Target, nitrogen regulatory protein P-II from Novosphingobium: MGEGMTTTDAMIEIRAVIRPARLDPLRAALRQIPEFPGMSVIKIDGCSALWVEQSEPGGIKRDLLDYTPKAMVTIVAPESAVEVLIATIHRIAHTGRMGDGLIWTCRVENFIRITTPA

Starting antibody Fv, heavy and light variable domains: VH: EVQLLESGGGLVQPGGSLRLSCAASGFDFSTSEMNWVRQAPGKGLEWVSSIGGLLGRIYYADSLKGRFTISRDNSKNTLYLQMNSLRAEDTAVYYCARGPPNGMGIWGQGTLVTVSS VL: QSVLTQPPSASGTPGQRVTISCTGTSSGSVDMDLVSWYQQLPGTAPKLLIYGATRRASGVPNRFSGSKSGTSASLAISGLRSEDFADYYCGTWDSSLKEFVFGGGTRLEIK

The two are predicted to dock like this:
Amino acid sequence: MGEGMTTTDAMIEIRAVIRPARLDPLRAALRQIPEFPGMSVIKIDGCSALWVEQSEPGGIKRDLLDYTPKAMVTIVAPESAVEVLIATIHRIAHTGRMGDGLIWTCRVENFIRITTPA
Amino acid sequence: EVQLLESGGGLVQPGGSLRLSCAASGFDFSTSEMNWVRQAPGKGLEWVSSIGGLLGRIYYADSLKGRFTISRDNSKNTLYLQMNSLRAEDTAVYYCARGPPNGMGIWGQGTLVTVSS
Amino acid sequence: QSVLTQPPSASGTPGQRVTISCTGTSSGSVDMDLVSWYQQLPGTAPKLLIYGATRRASGVPNRFSGSKSGTSASLAISGLRSEDFADYYCGTWDSSLKEFVFGGGTRLEIK
Repeated sequence: MGEGMTTTDAMIEIRAVIRPARLDPLRAALRQIPEFPGMSVIKIDGCSALWVEQSEPGGIKRDLLDYTPKAMVTIVAPESAVEVLIATIHRIAHTGRMGDGLIWTCRVENFIRITTPA
Repeated sequence: EVQLLESGGGLVQPGGSLRLSCAASGFDFSTSEMNWVRQAPGKGLEWVSSIGGLLGRIYYADSLKGRFTISRDNSKNTLYLQMNSLRAEDTAVYYCARGPPNGMGIWGQGTLVTVSS
Repeated sequence: QSVLTQPPSASGTPGQRVTISCTGTSSGSVDMDLVSWYQQLPGTAPKLLIYGATRRASGVPNRFSGSKSGTSASLAISGLRSEDFADYYCGTWDSSLKEFVFGGGTRLEIK
């Protein structure tokens, strides 16, 4: 049984799309945060609207159909941890170049930790 | 140099209002979680409130019953605590502190609020 | 009705080791894995010593250590020095109250 899985703290899903090269620095930084519950990573291909606006003049934008590798990071954490986790992602993912990524949150309606059966 | 400097304390009558300020320097204030913590003379620490940096989530100790309001002005690197309907038991040194509540790593030196006739 | 219970005092002899306990409620509303410890010298602001129950803050000597077991956390101070005689507070987030809570504090005195 999943006894002890009930929590009174609301759970929030944090998602971020970041450059793949920032994953290792991000993992290192997050491990220093006691509230960090772990993360999942999905490799994705992204197509940024900013490329359309930055295209060289003179024809059809070559990069309009191009995808670049990105990493999607997912963290599910108590709401009390969300500010420190997001601040860390924001700081580590930032390079100052266009396309550093984005972060969003979703409320988690139900949360169950998979544990050893009784 | 990372610094926090509280101001705005003083003597106030019961039922009165006071606004505390905390000037921050030496770190990225706009992304930092900030806290108010108070300590009555001769007593222990009591957490008052926190405000997040990026999302701005706000929490209060329930005992304050909506009398206190935390806010921040990121353009001025300043944290505020508006205290209304003050009571004698609100007499304390009020500290501002930087960090998540579970790890308040930087503290100011505090400002004294005295609520007395 | 303290959510976190600390002994009101502890005593030690310079050079020896002392531990200070911090016990949470059995309700599970506090996470003792996230306890932080603060030192307060007389007339000064608190200083963070330990966070995440066991991690030393920057600049804190390694004679300060934290531990946890079940609903309890402890601060240990080895090689006691005269500057260690101060008030010590534990604290953690209480998820049912949605607020940070401090223990009542422990005054460490010279024996």

The site combined a helical stretch of the target, from Glu79 to Arg91, with a neighbouring patch from Arg31 to Glu35 and a loop near the N-terminus. Residues are numbered sequentially along each chain, without an antibody numbering scheme. All structures and binding outcomes here were computed, not measured.

In the starting design, the backbone of heavy-chain residues 53 to 57, in CDR-H2, hydrogen-bonded to target Glu83. Heavy-chain Leu54 lay against target Ile86, Ala87 and His90, Leu55 against Glu83 and Ile86, and Pro100 against Val84. Light-chain Leu34, Tyr51 and Arg55 gathered around target Pro34, while Trp93 rested on target Ser80. Heavy-chain Tyr59 and light-chain Lys98 both engaged target Glu79.

The first design combined heavy-chain G52Y with light-chain R55L and was predicted to bind far worse. The model could not place it reliably on the target. Heavy-chain Gly52 had only grazed target Glu83, and a tyrosine may have been too large there. Light-chain Arg55 had leaned on target Pro34 and hydrogen-bonded to the backbone of Arg31 and Gln32, bonds that a leucine side chain cannot make. Either substitution could have been responsible, and the starting design remained the running best.

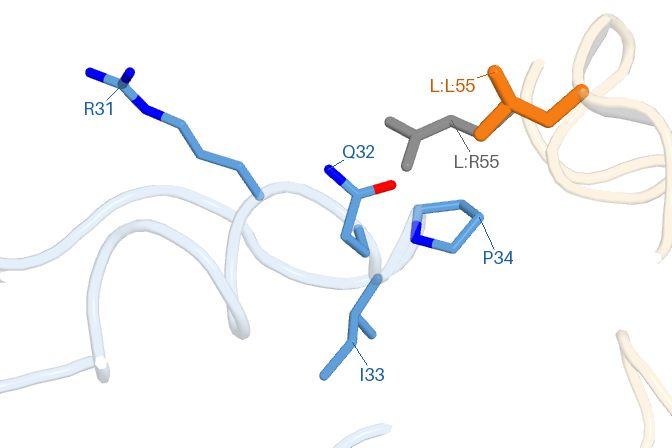
Light-chain R55L laid onto the earlier design's pose near target Arg31, Gln32, Ile33 and Pro34, with the old side chain gray, the new one orange and the target's residues blue. The close-ups each come from a single predicted structure, whose polar contacts are dashed; only those that persist from model to model count as bonds in the text.

Heavy-chain E33R, L54V and G56K together came out far behind in the prediction and were discarded. Again no dependable binding mode emerged. Heavy-chain Glu33 had touched target Glu83 and hydrogen-bonded to the backbone of Val84, and arginine reversed its charge. Valine shortened the side chain that had reached target Ile86, Ala87 and His90, while lysine added bulk to the loop holding Glu83. The damage could not be divided among them, but adding positive charge near that glutamate did not by itself secure a predicted gain.

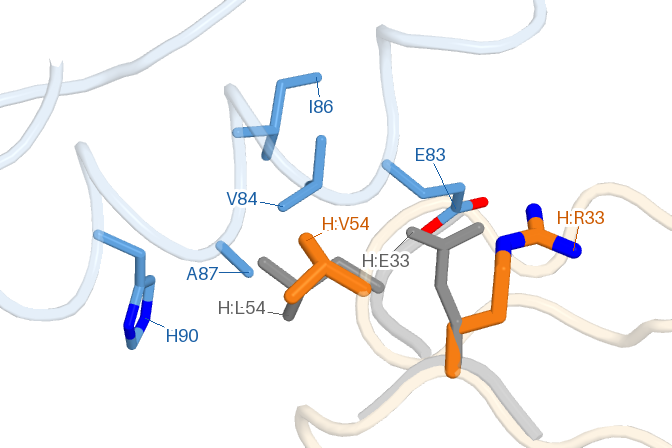
Heavy-chain L54V and E33R laid onto the earlier design's pose, with target Glu83, Val84, Ile86, Ala87 and His90.

With heavy-chain T31Y, S32A and G103R, predicted binding was greatly improved. In CDR-H1, Thr31 had scarcely reached target Ala87, whereas Tyr31 spread over Ala87, His90 and Arg91 and hydrogen-bonded to His90. A tyrosine offers both a broad ring and a polar tip, which plausibly suited this partly polar helix face. In CDR-H3, Arg103 hydrogen-bonded to the backbone of target Gln32, where glycine had made no lasting contact, and neighbouring Asn102 gained a hydrogen bond to target Glu35. Heavy-chain position 32 had no persistent contact as either serine or alanine. This design could not apportion the credit, and all three substitutions entered the new running best.

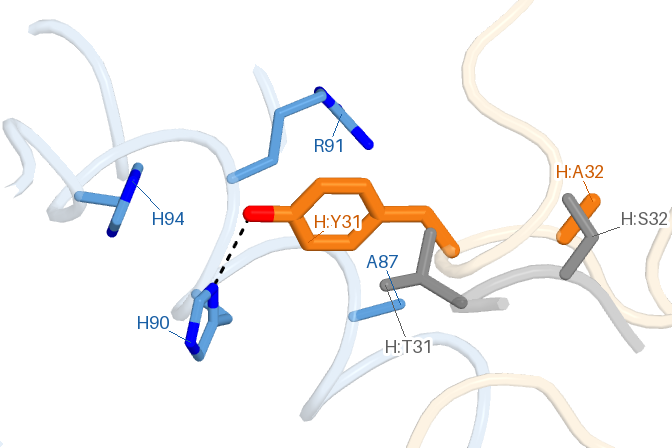
Heavy-chain T31Y and S32A, with target Ala87, His90, Arg91 and His94.

Heavy-chain G56E with light-chain K98R left predicted binding essentially unchanged. Heavy-chain Glu56 kept the hydrogen bond to target Glu83, which came from the main chain and needed no particular side chain. Light-chain Arg98 formed a salt bridge with target Glu79, just as lysine had. Elsewhere, heavy-chain Tyr59 settled against target Glu79 and light-chain Ser95 hydrogen-bonded to target Asp9, while heavy-chain Leu54 lost touch with target Ala87. Preserving the same chemistry probably explained the even result, and neither substitution was kept.

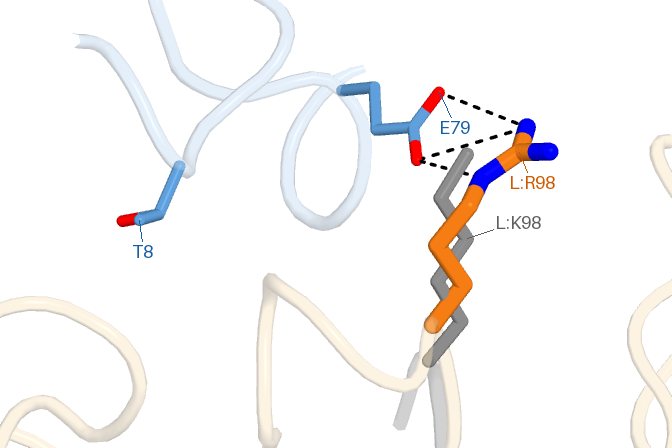
Light-chain K98R, with target Thr8 and Glu79.

Light-chain L34F, made alone, was predicted to bind better. This CDR-L1 position lay against target Pro34 and Glu35 both before and after, so the partners were the same. Aromatic rings often stack well on proline, and the broader, flatter phenylalanine may have covered that surface more fully. Light-chain Phe34 was carried forward in the running best.

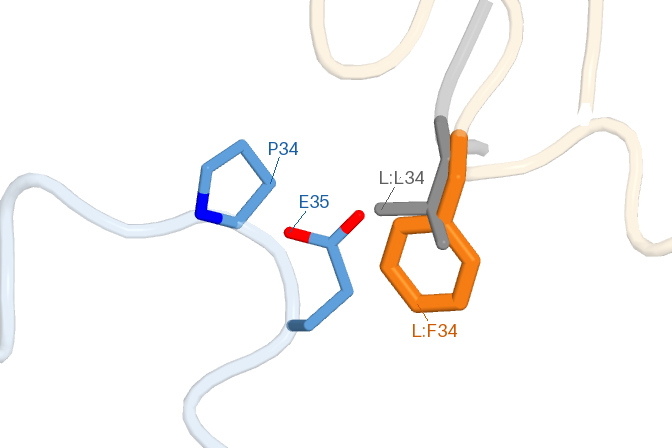
Light-chain L34F, with target Pro34 and Glu35.

Predicted affinity was lower for heavy-chain Y31L with Y59V. Leu31 still touched target His90 and Arg91, but gave up the contact with Ala87 and the hydrogen bond to His90. Val59 had no hydroxyl to offer target Glu79 and made no lasting contact, and the salt bridge from light-chain Lys98 to that glutamate disappeared too. Two separate parts of the interface had thinned, so neither substitution could take the blame alone. Both tyrosines were retained.

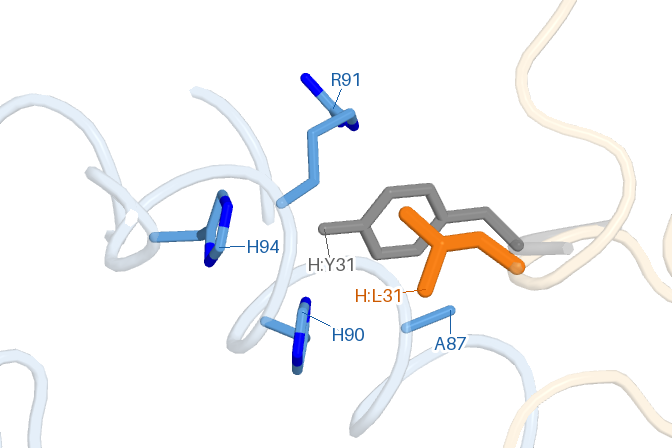
Heavy-chain Y31L, with target Ala87, His90, Arg91 and His94.

Heavy-chain Y31T and light-chain F34L, which restored the starting residues at both positions, brought a large predicted loss. Heavy-chain Thr31 once more only brushed target Ala87, while light-chain Leu34 still met target Pro34 and Glu35. The hydrogen bond to the backbone of target Gln32 passed from heavy-chain Arg103 to light-chain Arg55. Heavy-chain Ala32 and Arg103 were still present, so they evidently could not make up for the two missing rings. The running best stood.

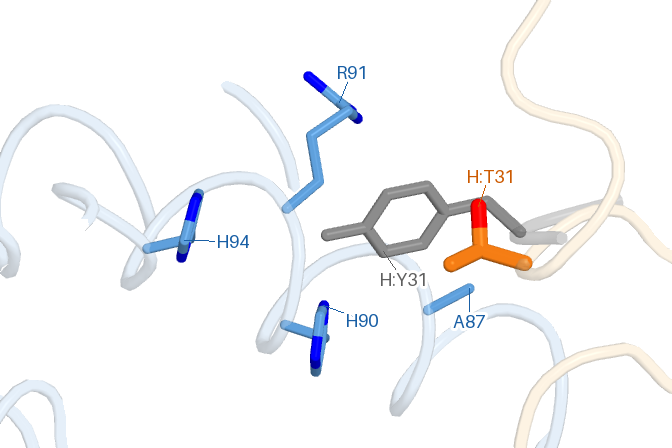
Heavy-chain Y31T, with target Ala87, His90, Arg91 and His94.

A design carrying heavy-chain L54Q, L55P and R103L was predicted to bind far worse and was set aside. Its position on the target was too uncertain to read new contacts from. Glutamine put a polar group where Leu54 had covered target Ile86, Ala87 and His90. Proline has no backbone NH, so it could not donate the hydrogen bond that Leu55 had made to target Glu83, and it may also have bent the loop. Leu103 lacked the guanidinium group that could reach the backbone of target Gln32. Any of these might have contributed.

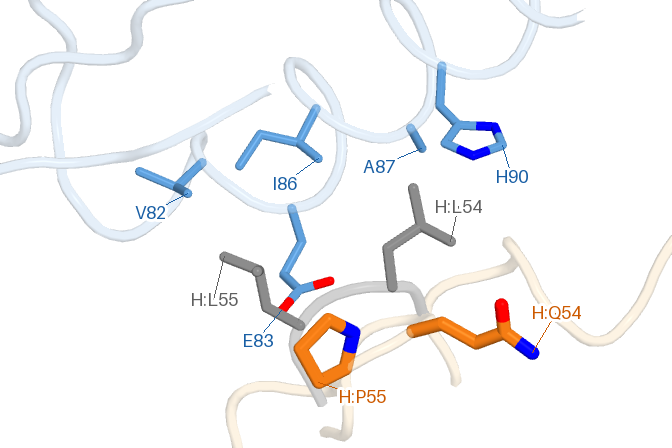
Heavy-chain L54Q and L55P laid onto the earlier design's pose, with target Val82, Glu83, Ile86, Ala87 and His90.

Heavy-chain Y31I paired with E33Q came out behind in the prediction. Ile31 made only glancing contact with target Ala87 and left His90 and Arg91 uncovered, suggesting that a hydrophobic side chain was no replacement for the tyrosine's reach. Gln33 stayed against target Glu83 but lacked the hydrogen bond to the backbone of Val84. The two effects were not separated, and neither substitution was adopted.

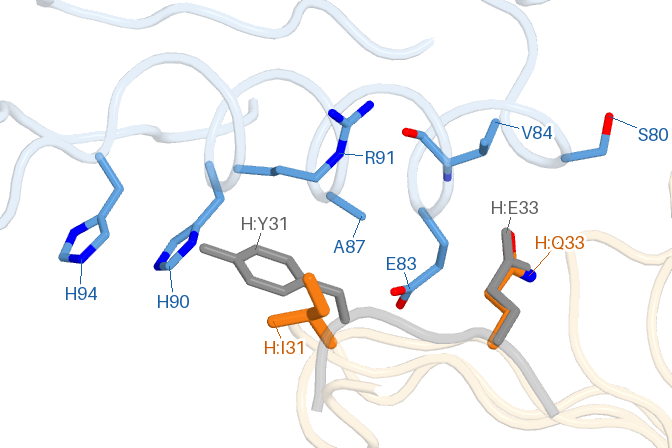
Heavy-chain Y31I and E33Q, with target Ser80, Glu83, Val84, Ala87, His90, Arg91 and His94.

For heavy-chain L54G with light-chain G52Y, predicted binding was sharply reduced. No convincing arrangement of the complex was found. Glycine removed the whole heavy-chain side chain that had rested on target Ile86, Ala87 and His90. Light-chain Gly52, in CDR-L2, had sat just within reach of target Pro34, where a tyrosine may have caused crowding. Lost packing and added bulk were both plausible causes, and the running best was unaltered.

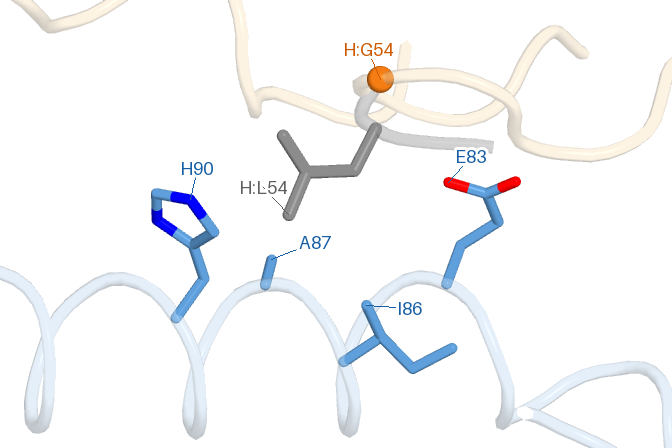
Heavy-chain L54G laid onto the earlier design's pose, with target Glu83, Ile86, Ala87 and His90.

Heavy-chain Y31Q on its own gave a much lower predicted affinity. Gln31 preserved the hydrogen bond to target His90 but none of the ring's packing on Ala87, His90 and Arg91. Heavy-chain Glu33 also lost its bond to the backbone of target Val84, while light-chain Ser95 gained one to target Asp9. This design isolated position 31 and showed that the hydrogen bond was not enough. Together with the leucine, isoleucine and threonine designs, it suggested that broad coverage of the helix was much of tyrosine's value. Tyr31 stayed.

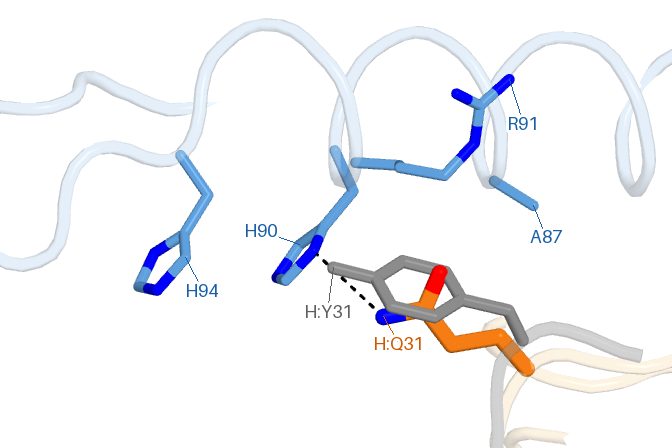
Heavy-chain Y31Q, with target Ala87, His90, Arg91 and His94.

Heavy-chain N102K came out about level in the prediction. Asn102 had hydrogen-bonded to target Glu35, whereas Lys102 lay against it, formed a salt bridge with it and also hydrogen-bonded to target Ser80. Meanwhile, heavy-chain Glu33 lost its bond to the backbone of target Val84, and heavy-chain Leu54 drew away from target Ala87. Those losses, or the cost of stripping water from charged groups, may have cancelled the new contacts. The running best kept its asparagine.

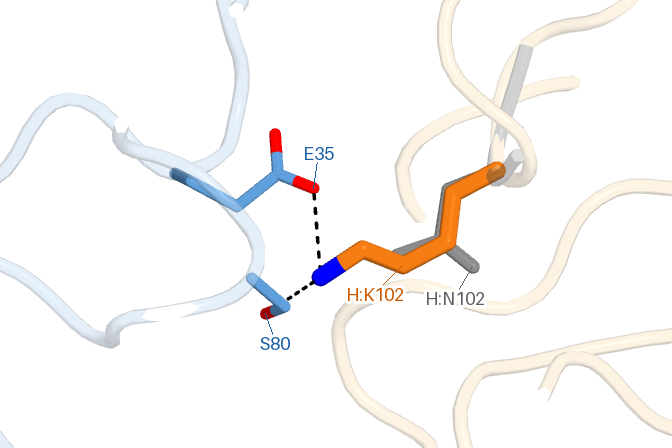
Heavy-chain N102K, with target Glu35 and Ser80.

Heavy-chain L54F with light-chain G52N produced a large predicted loss. Locally, little looked amiss: heavy-chain Phe54 retained all of leucine's partners, and light-chain Asn52 added a hydrogen bond to the backbone of target Pro34. However, the antibody shifted on the target. Heavy-chain Pro100 came against target Glu35, and Arg103 traded its bond to the Gln32 backbone for contact with Pro34 and a salt bridge with Glu35. Heavy-chain Glu33 and Asn102 lost their hydrogen bonds to the target. One or both larger side chains may have pushed the complex into a poorer fit, and neither was kept.

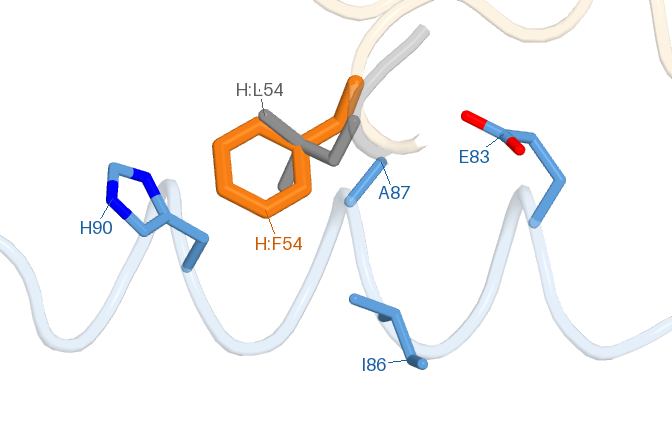
Heavy-chain L54F, with target Glu83, Ile86, Ala87 and His90.

Heavy-chain G53A with light-chain L97R was predicted to bind better and became the running best. Heavy-chain Ala53 made the same backbone hydrogen bond to target Glu83 as glycine, and light-chain position 97 had no sustained contact before or after, so the contacts did not explain the gain. Alanine may have stiffened the loop around Glu83, or arginine may have complemented the acidic site from a distance, but neither was tested alone.

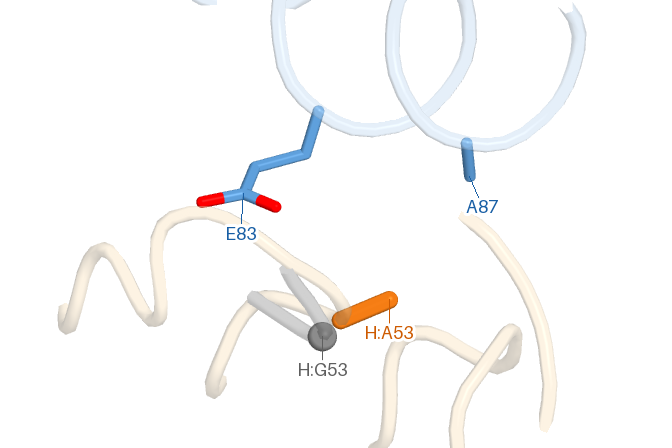
Heavy-chain G53A, with target Glu83 and Ala87.

That design was the best overall and was predicted to bind far better than the start, with a confidently modelled interface. It carried heavy-chain T31Y, S32A, G53A and G103R, and light-chain L34F and L97R. In its model, heavy-chain Arg57 also formed a salt bridge with target Glu79, and light-chain Ser29 and Ser95 hydrogen-bonded to target Thr8. Heavy-chain Glu33 no longer bonded to the backbone of target Val84.

Final design: VH: EVQLLESGGGLVQPGGSLRLSCAASGFDFSYAEMNWVRQAPGKGLEWVSSIGALLGRIYYADSLKGRFTISRDNSKNTLYLQMNSLRAEDTAVYYCARGPPNRMGIWGQGTLVTVSS VL: QSVLTQPPSASGTPGQRVTISCTGTSSGSVDMDFVSWYQQLPGTAPKLLIYGATRRASGVPNRFSGSKSGTSASLAISGLRSEDFADYYCGTWDSSRKEFVFGGGTRLEIK

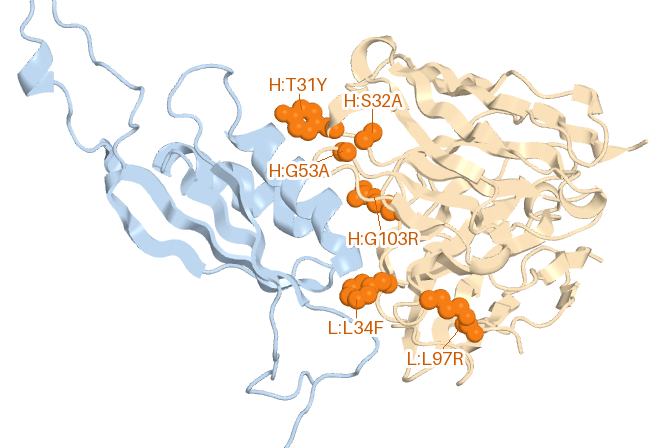
The whole final complex, with the target pale blue, the binder pale orange and the side chains that differ from the start shown as orange spheres.

Overall, the predictions favored an aromatic side chain on each of two target patches: tyrosine at heavy-chain 31 across Ala87, His90 and Arg91, and phenylalanine at light-chain 34 on Pro34 and Glu35. These had the most direct support. Between them, the favored designs held target Glu83 with the CDR-H2 backbone and covered Ile86 with heavy-chain Leu54 and Leu55. They met target Glu79 with heavy-chain Tyr59 and a basic residue at light-chain 98, and the backbone of target Arg31 and Gln32 with arginines at light-chain 55 and heavy-chain 103. Heavy-chain 102 accepted either asparagine or lysine opposite target Glu35.

The predictions argued most clearly against smaller, non-aromatic residues at heavy-chain 31. They also disfavored replacing heavy-chain Leu54, placing proline at heavy-chain 55 and enlarging Gly52 in either chain, although each of those was tried only alongside other substitutions. An extra salt bridge or hydrogen bond brought no predicted gain in the designs where the surrounding fit suffered.